# Fitting a nanobody to an acidic patch on Cas2

How do you grip a surface crowded with negative charge? On Cas2, a CRISPR-associated protein from Pseudomonas, this site consists of helices rich in aspartate and glutamate, with a few nonpolar side chains among them. Carboxylates are comfortable in water, so a binder that covers them has to make up for the water it displaces.

Target sequence: MIRVLLSLDLEKSEDQRDDFYAILESKGWKKTKDVDTVWTIKFTKLDPDNEDHYKRIRNRLASVFIEAATELKLKRVRYVAQLGNAEVIARVIKKADDKYKCFGGVLYPEK

Starting nanobody (VHH): DVQLQASGGGSVQAGGSLRLSCVASQNISLFVLLGWYRQVPGSQRERVALIYSGKNIYAGSVEGRFTISRDNAKNSIYLQMNNLKPEDSAVYYCRAKTKKKYWGQGTQVTVSS

Here is the predicted structure of the unmutated complex.
Amino acid sequence: MIRVLLSLDLEKSEDQRDDFYAILESKGWKKTKDVDTVWTIKFTKLDPDNEDHYKRIRNRLASVFIEAATELKLKRVRYVAQLGNAEVIARVIKKADDKYKCFGGVLYPEK
Amino acid sequence: DVQLQASGGGSVQAGGSLRLSCVASQNISLFVLLGWYRQVPGSQRERVALIYSGKNIYAGSVEGRFTISRDNAKNSIYLQMNNLKPEDSAVYYCRAKTKKKYWGQGTQVTVSS
Repeated sequence: MIRVLLSLDLEKSEDQRDDFYAILESKGWKKTKDVDTVWTIKFTKLDPDNEDHYKRIRNRLASVFIEAATELKLKRVRYVAQLGNAEVIARVIKKADDKYKCFGGVLYPEK
Repeated sequence: DVQLQASGGGSVQAGGSLRLSCVASQNISLFVLLGWYRQVPGSQRERVALIYSGKNIYAGSVEGRFTISRDNAKNSIYLQMNNLKPEDSAVYYCRAKTKKKYWGQGTQVTVSS
């Protein structure tokens, strides 16, 4: 089992936010009650000792958020995720060359 | 350029059932999101049930009591509401989304104790 904790930041309107949340819920994600940007999901059949399974999760996150941004025409989706015991990742979904793509993000501020 | 007509509202005793219908002026297979929202005066409109990618998503307050469905041949979506409670009283709106959002006219549901 690999557990995922993810925090999202959406740069778009309130009504697009509700539709985005509904799409994530349809994919099995659960939003936490008191922390507005935080989501969890479990991958019960994936092995935490198999590095290819972590790659599957990273690709799944990107594909889900690209789909949602495409369907809803979001300006930008930023996320930070912890996958099991792996290092925290940061990503940005935005349009480039007329298509939504996933880019590396910056985790900590520069000094 | 898309019209949605909601119907099937009415008054019912607590524990009763109603079936809401919403007919679209265009082929509903073209829509990304199809669903039902409700609004009580003085409150914000809340999501009740939604269809996305063949999956049905429900608000926690209605799960197990309400069922959303669609009929592509009739360009219609439905909300079967069972075991109705007074707190389900509201104006119910159907909604569809492609690139644009489309709202139906509301239909009133009133549940008396």

Residues are numbered sequentially along each chain, rather than by an antibody scheme. Each design mutates the baseline, meaning the best binder so far, and is compared with it. All structures and outcomes here are computed predictions, and none comes from an experiment.

## Design 1: V32I and S53K

Binder V32, in CDR1, rests against target E71, while S53, in CDR2, has no lasting contact. Do V32I and S53K strengthen the binder's hold?

Result: Yes, predicted binding is stronger. I32 still rests on target E71, and K53 forms salt bridges with target E67 and E71. The charge pairing is a plausible cause, though this design alone cannot separate the mutations. Both enter the baseline.

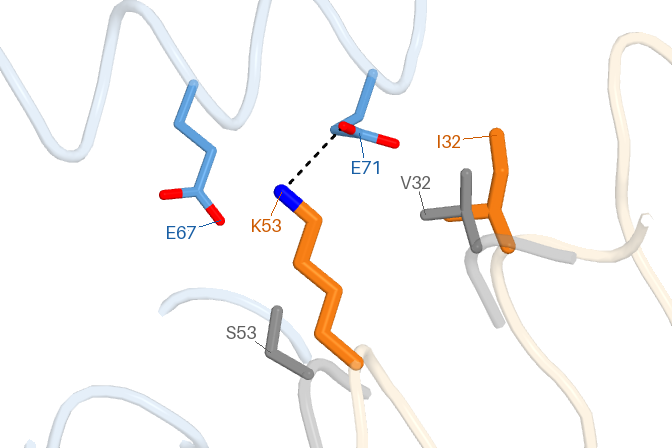
S53K and V32I beside target E67 and E71, with old side chains gray, new ones orange and target residues blue. In every panel, a dashed line is a polar contact in that particular model; only those that persist from model to model count as bonds in the text.

## Design 2: Y52E

Binder Y52, in CDR2, lies against target I23 and S26 and hydrogen-bonds to E67. Would you keep Y52E or drop it?

Result: Drop it; predicted binding suffers badly. No reliable bound arrangement emerges. Removing the ring and placing a negative charge near the target's acids probably both hurt.

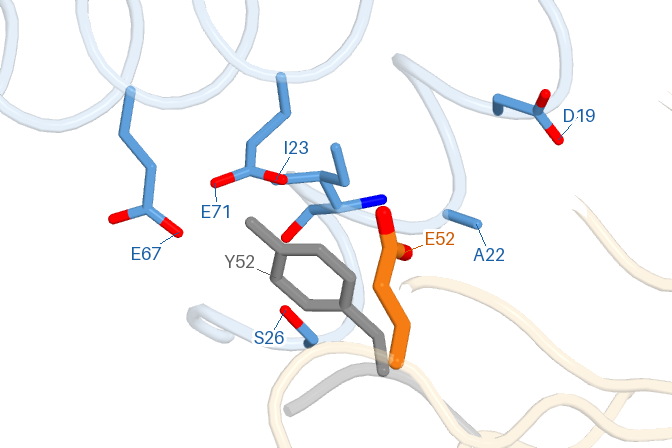
Y52E laid onto the baseline's pose, with target D19, A22, I23, S26, E67 and E71.

## Design 3: L33P and R95Y

Two binder residues meet target D19: L33 in CDR1 leans on it, and R95 in CDR3 forms a salt bridge with it. What is the expected effect of L33P with R95Y?

Result: They are expected to diminish binding greatly, so neither is kept. The binder cannot be placed with confidence. Tyrosine lacks the charge for the bridge and proline may distort the backbone, so either could be responsible.

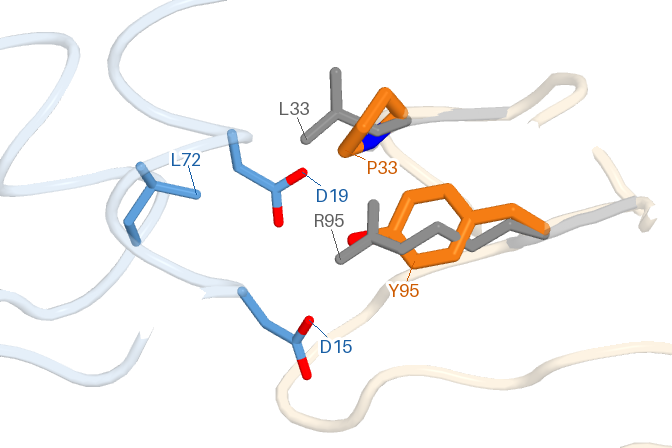
L33P and R95Y laid onto the baseline's pose, with target D15, D19 and L72.

## Design 4: I32V

Binder I32 touches target E71. With I32V, which restores the starting residue, is binding tightened or loosened?

Result: Seemingly neither, according to the prediction, and the baseline keeps I32. Valine also touches target E71, though binder K101 loses its packing against target D15. Since only S53K now differs from the start, that mutation appears to account for the gain in design 1.

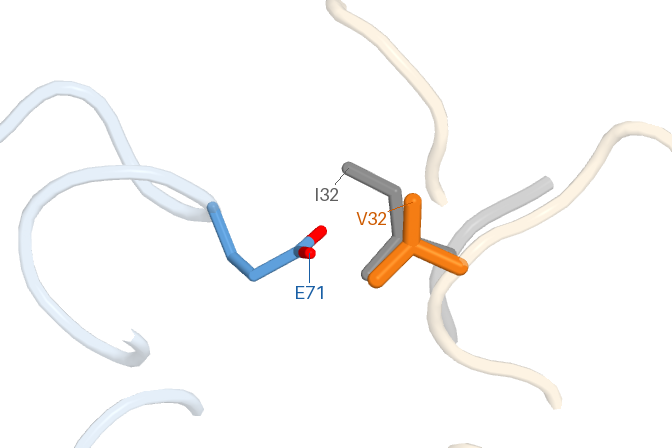
I32V beside target E71.

## Design 5: L50I

Binder L50, in CDR2, only grazes target A22. Does L50I reduce how well the binder holds on?

Result: Yes, the modelled hold is reduced, and L50 stays. Isoleucine actually makes fuller contact with target A22, so the contacts do not explain the loss.

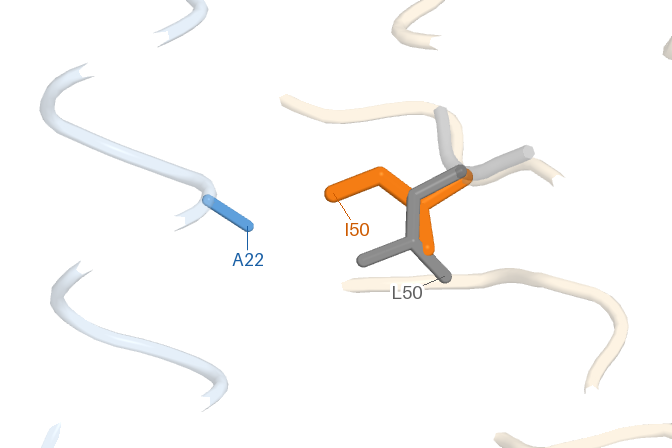
L50I beside target A22.

## Design 6: K97R

Binder K97, in CDR3, lies against target L72. If we swap in K97R, does the binder hold on any differently?

Result: Yes, it is predicted to hold on better, and R97 joins the baseline. It forms salt bridges with target D15 and D19, hydrogen-bonds to the D15 backbone, and touches Q16, D19 and L72. Binder K101 also gains a bond to that backbone, while binder Y52 moves its hydrogen bond from target E67 to E71. The charge is unchanged, so the benefit probably comes from arginine's reach and its broad guanidinium group, which can serve several acceptors at once.

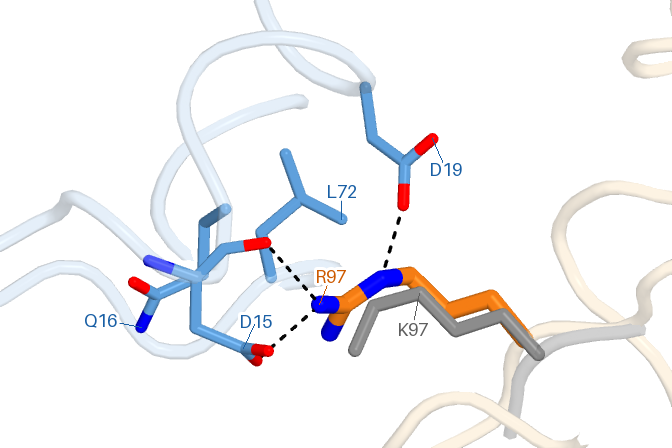
K97R with target D15, Q16, D19 and L72.

## Design 7: L33F and I57G

Binder L33 contacts target D19, and binder I57, in CDR2, covers target A22 and S26. Do L33F and I57G strengthen the hold?

Result: No, computed binding gets much weaker, and the baseline stands. F33 touches target D19, I23 and L72, while G57 has no lasting contact. Binder R97 loses its salt bridge and backbone bond to target D15. The bulky ring may disturb R97, and glycine gives up packing, but their shares of the loss are unknown.

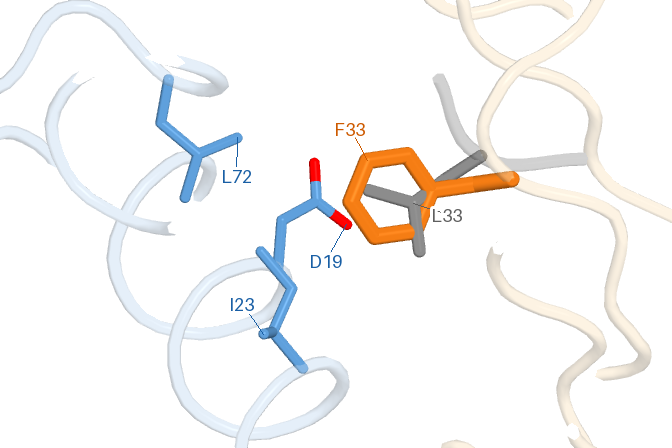
L33F with target D19, I23 and L72.

## Design 8: I32L and Y52F

Binder I32 and Y52 both touch target E71; Y52 also hydrogen-bonds to it and rests on target I23. Would you keep I32L with Y52F, or drop the pair?

Result: Drop it; predicted binding suffers. L32 still meets target E71, but F52 retains only the contact with target I23. The missing hydroxyl is a likely cause, although I32L may contribute.

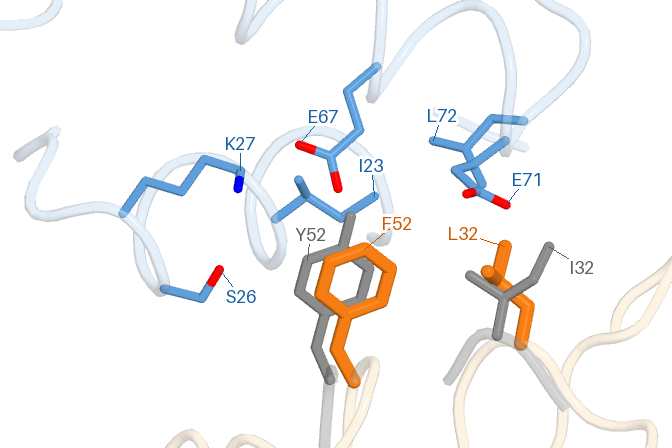
Y52F and I32L with target I23, S26, K27, E67, E71 and L72.

## Design 9: L30T

Binder L30, in CDR1, makes no persistent contact with the target. What effect should we expect from L30T?

Result: It is expected to have essentially no effect on binding, and the baseline retains L30. Threonine does not engage the target either, which probably explains the tolerance.

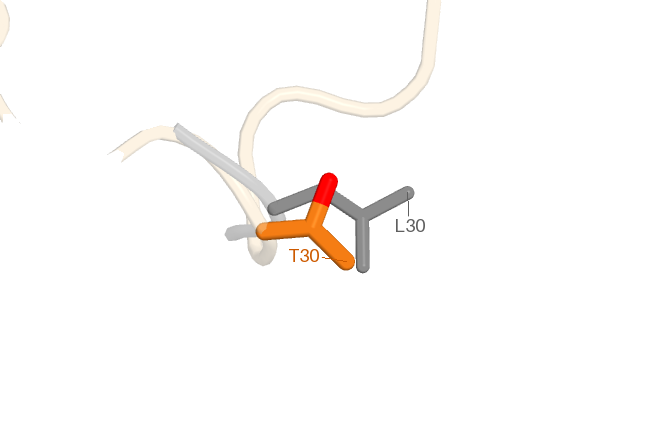
L30T, with no target residue near enough to draw.

## Design 10: L33N and K55V

Binder L33 sits against target D19, and binder K55, in CDR2, against target S26. With L33N and K55V, is binding tightened or loosened?

Result: Tightened, by the look of the prediction, and both are carried forward. N33 hydrogen-bonds to target D19, V55 keeps the contact with target S26, and binder I57 now reaches target E25. Binder R97 leaves target L72, and binder K101 loses its backbone bond to target D15. An amide plausibly suits a carboxylate better than leucine does, but K55V may also contribute.

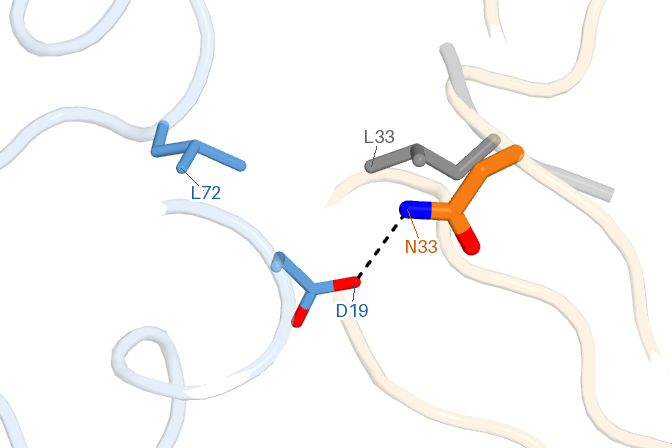
L33N with target D19 and L72.

## Design 11: I32S and K101R

Binder I32 leans on target E71, while binder K101, in CDR3, forms a salt bridge with target D15. Do I32S and K101R reduce the hold?

Result: Yes, the predicted hold is reduced, so both are discarded. S32 hardly reaches target E71, and R101 touches target D15 but pairs with D19. Binder N33 loses its bond to target D19, and binder R97 trades its bonds to target D15 for a bridge to E71. Lost packing, competition for the same aspartate, or both could explain the decline.

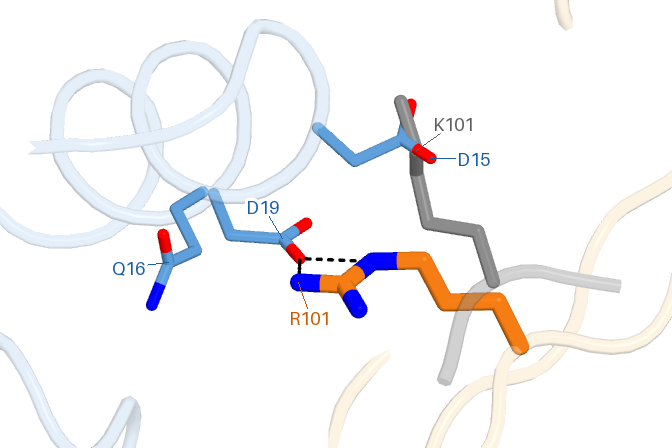
K101R with target D15, Q16 and D19.

## Design 12: N33H

Binder N33 hydrogen-bonds to target D19. If we swap in N33H, does the hold change?

Result: Yes, the modelled hold weakens sharply, and N33 stays. Histidine touches target D19 and I23 without the hydrogen bond, and binder R97 loses both bonds to target D15. The same bonds disappear in the design containing F33, suggesting that a ring here disrupts the neighboring polar network.

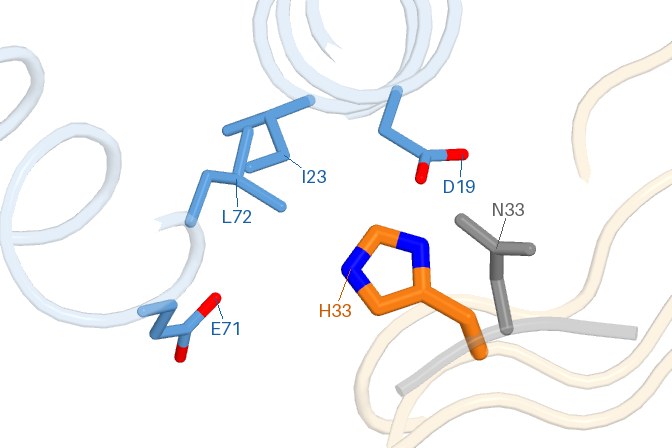
N33H with target D19, I23, E71 and L72.

## Design 13: Y52F

Binder Y52 rests on target I23 and E71 and hydrogen-bonds to the latter. Does Y52F on its own strengthen binding?

Result: No, predicted binding gets far weaker, and Y52 remains. There is no dependable bound structure to inspect. Only the hydroxyl has been removed, however, which suggests that its hydrogen bond helps seat the binder.

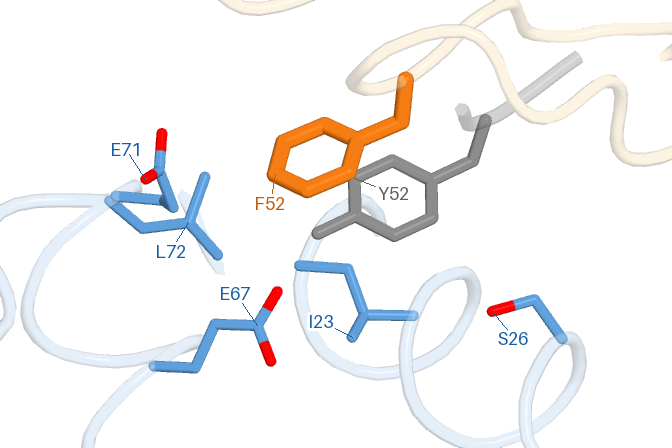
Y52F with target I23, S26, E67, E71 and L72.

## Design 14: L34I and K101E

Binder L34, in CDR1, has no stable target contact, while binder K101 pairs with target D15. Would you keep or drop L34I with K101E?

Result: Drop them; binding is predicted to suffer. I34 also has no stable contact, and E101 puts a negative charge close to target D15. Exchanging attraction for repulsion is the likely problem, though an indirect effect of L34I remains possible.

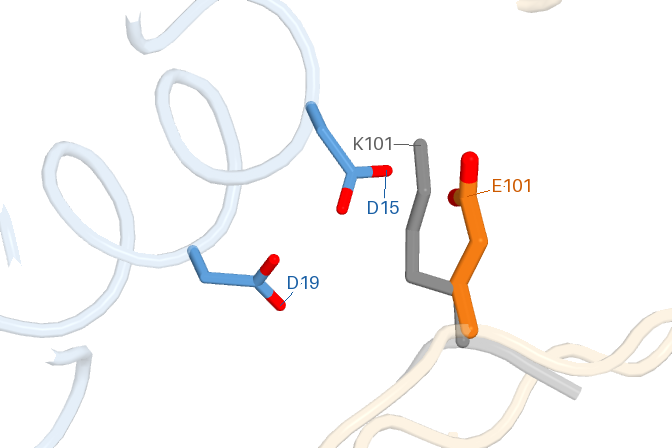
K101E with target D15 and D19.

## Design 15: I28V and K101E

Binder I28, in CDR1, does not consistently touch the target, and binder K101 bridges to target D15. What is the expected effect of I28V with K101E?

Result: They are expected to diminish binding greatly, leaving the baseline unchanged. V28 gains no contact, E101 only brushes target D15, and binder R97 loses its bridge to that aspartate. Two declines sharing K101E point toward the charge reversal, although neither isolates it.

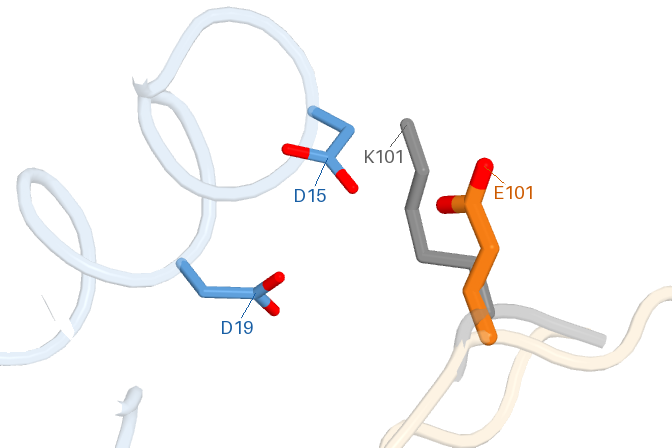
K101E beside target D15 and D19.

## Design 16: Y52W

Binder Y52 contacts target I23 and E71, hydrogen-bonding to the glutamate. With Y52W, is binding tightened or loosened?

Result: Greatly loosened, according to the prediction, so tyrosine stays. W52 lies against target D19, I23 and L72, with no bond to E71. Binder K53 gains packing against target E71, but binder V55 and I57 lose contact with target S26 and E25, respectively. The larger ring probably shifts CDR2 as well as giving up the hydrogen bond.

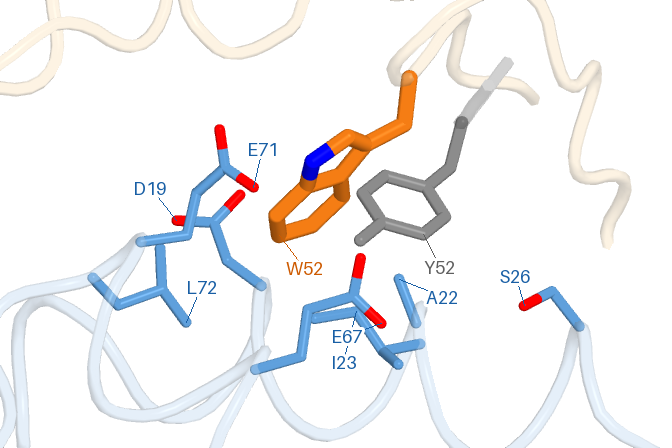
Y52W with target D19, A22, I23, S26, E67, E71 and L72.

## The final design: V32I, L33N, S53K, K55V and K97R

Design 10 is the best overall. It is predicted to bind far better than the starting nanobody, with moderate confidence in the modelled interface.

Final sequence: DVQLQASGGGSVQAGGSLRLSCVASQNISLFINLGWYRQVPGSQRERVALIYKGVNIYAGSVEGRFTISRDNAKNSIYLQMNNLKPEDSAVYYCRARTKKKYWGQGTQVTVSS

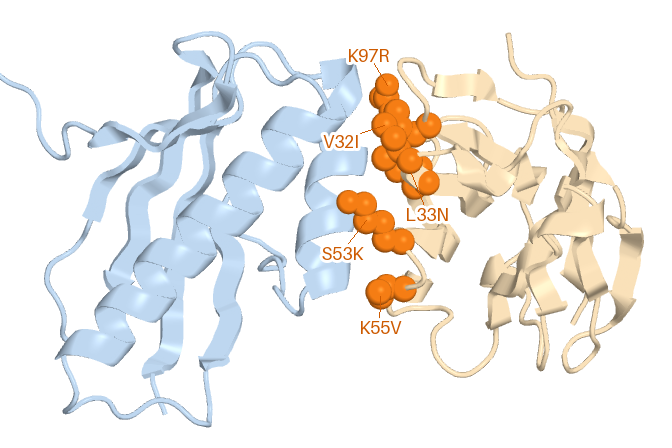
The whole final complex, with the target pale blue, the binder pale orange and side chains that differ from the start as orange spheres.

## What this target wants from a binder

The predictions favor well-placed positive charges: binder K53 facing target E67 and E71, and binder R95, R97 and K101 around target D15 and D19. Shape matters too, since arginine outperforms lysine at binder position 97, while the design carrying it at 101 alongside I32S fares worse.

They also favor hydrogen-bond donors of a suitable size. Binder position 52 prefers tyrosine, which both rests on target I23 and bonds to E71. At binder position 33, the best design has a compact asparagine directed at target D19.

Around these, nonpolar side chains supply packing: isoleucine or valine at binder position 32 against target E71, and binder L50, V55 and I57 over the patch formed by target A22, E25 and S26. In the binder's framework, Y37 bonds to target D18 and R47 bridges to target D18 and E25, though no mutation tests either.

On the binder, the predictions argue against glutamate, phenylalanine or tryptophan at 52, histidine at 33 and isoleucine at 50. With less certainty, because these mutations come in pairs, they also discourage proline or phenylalanine at 33, serine at 32, glycine at 57, tyrosine at 95 and a negative charge at 101.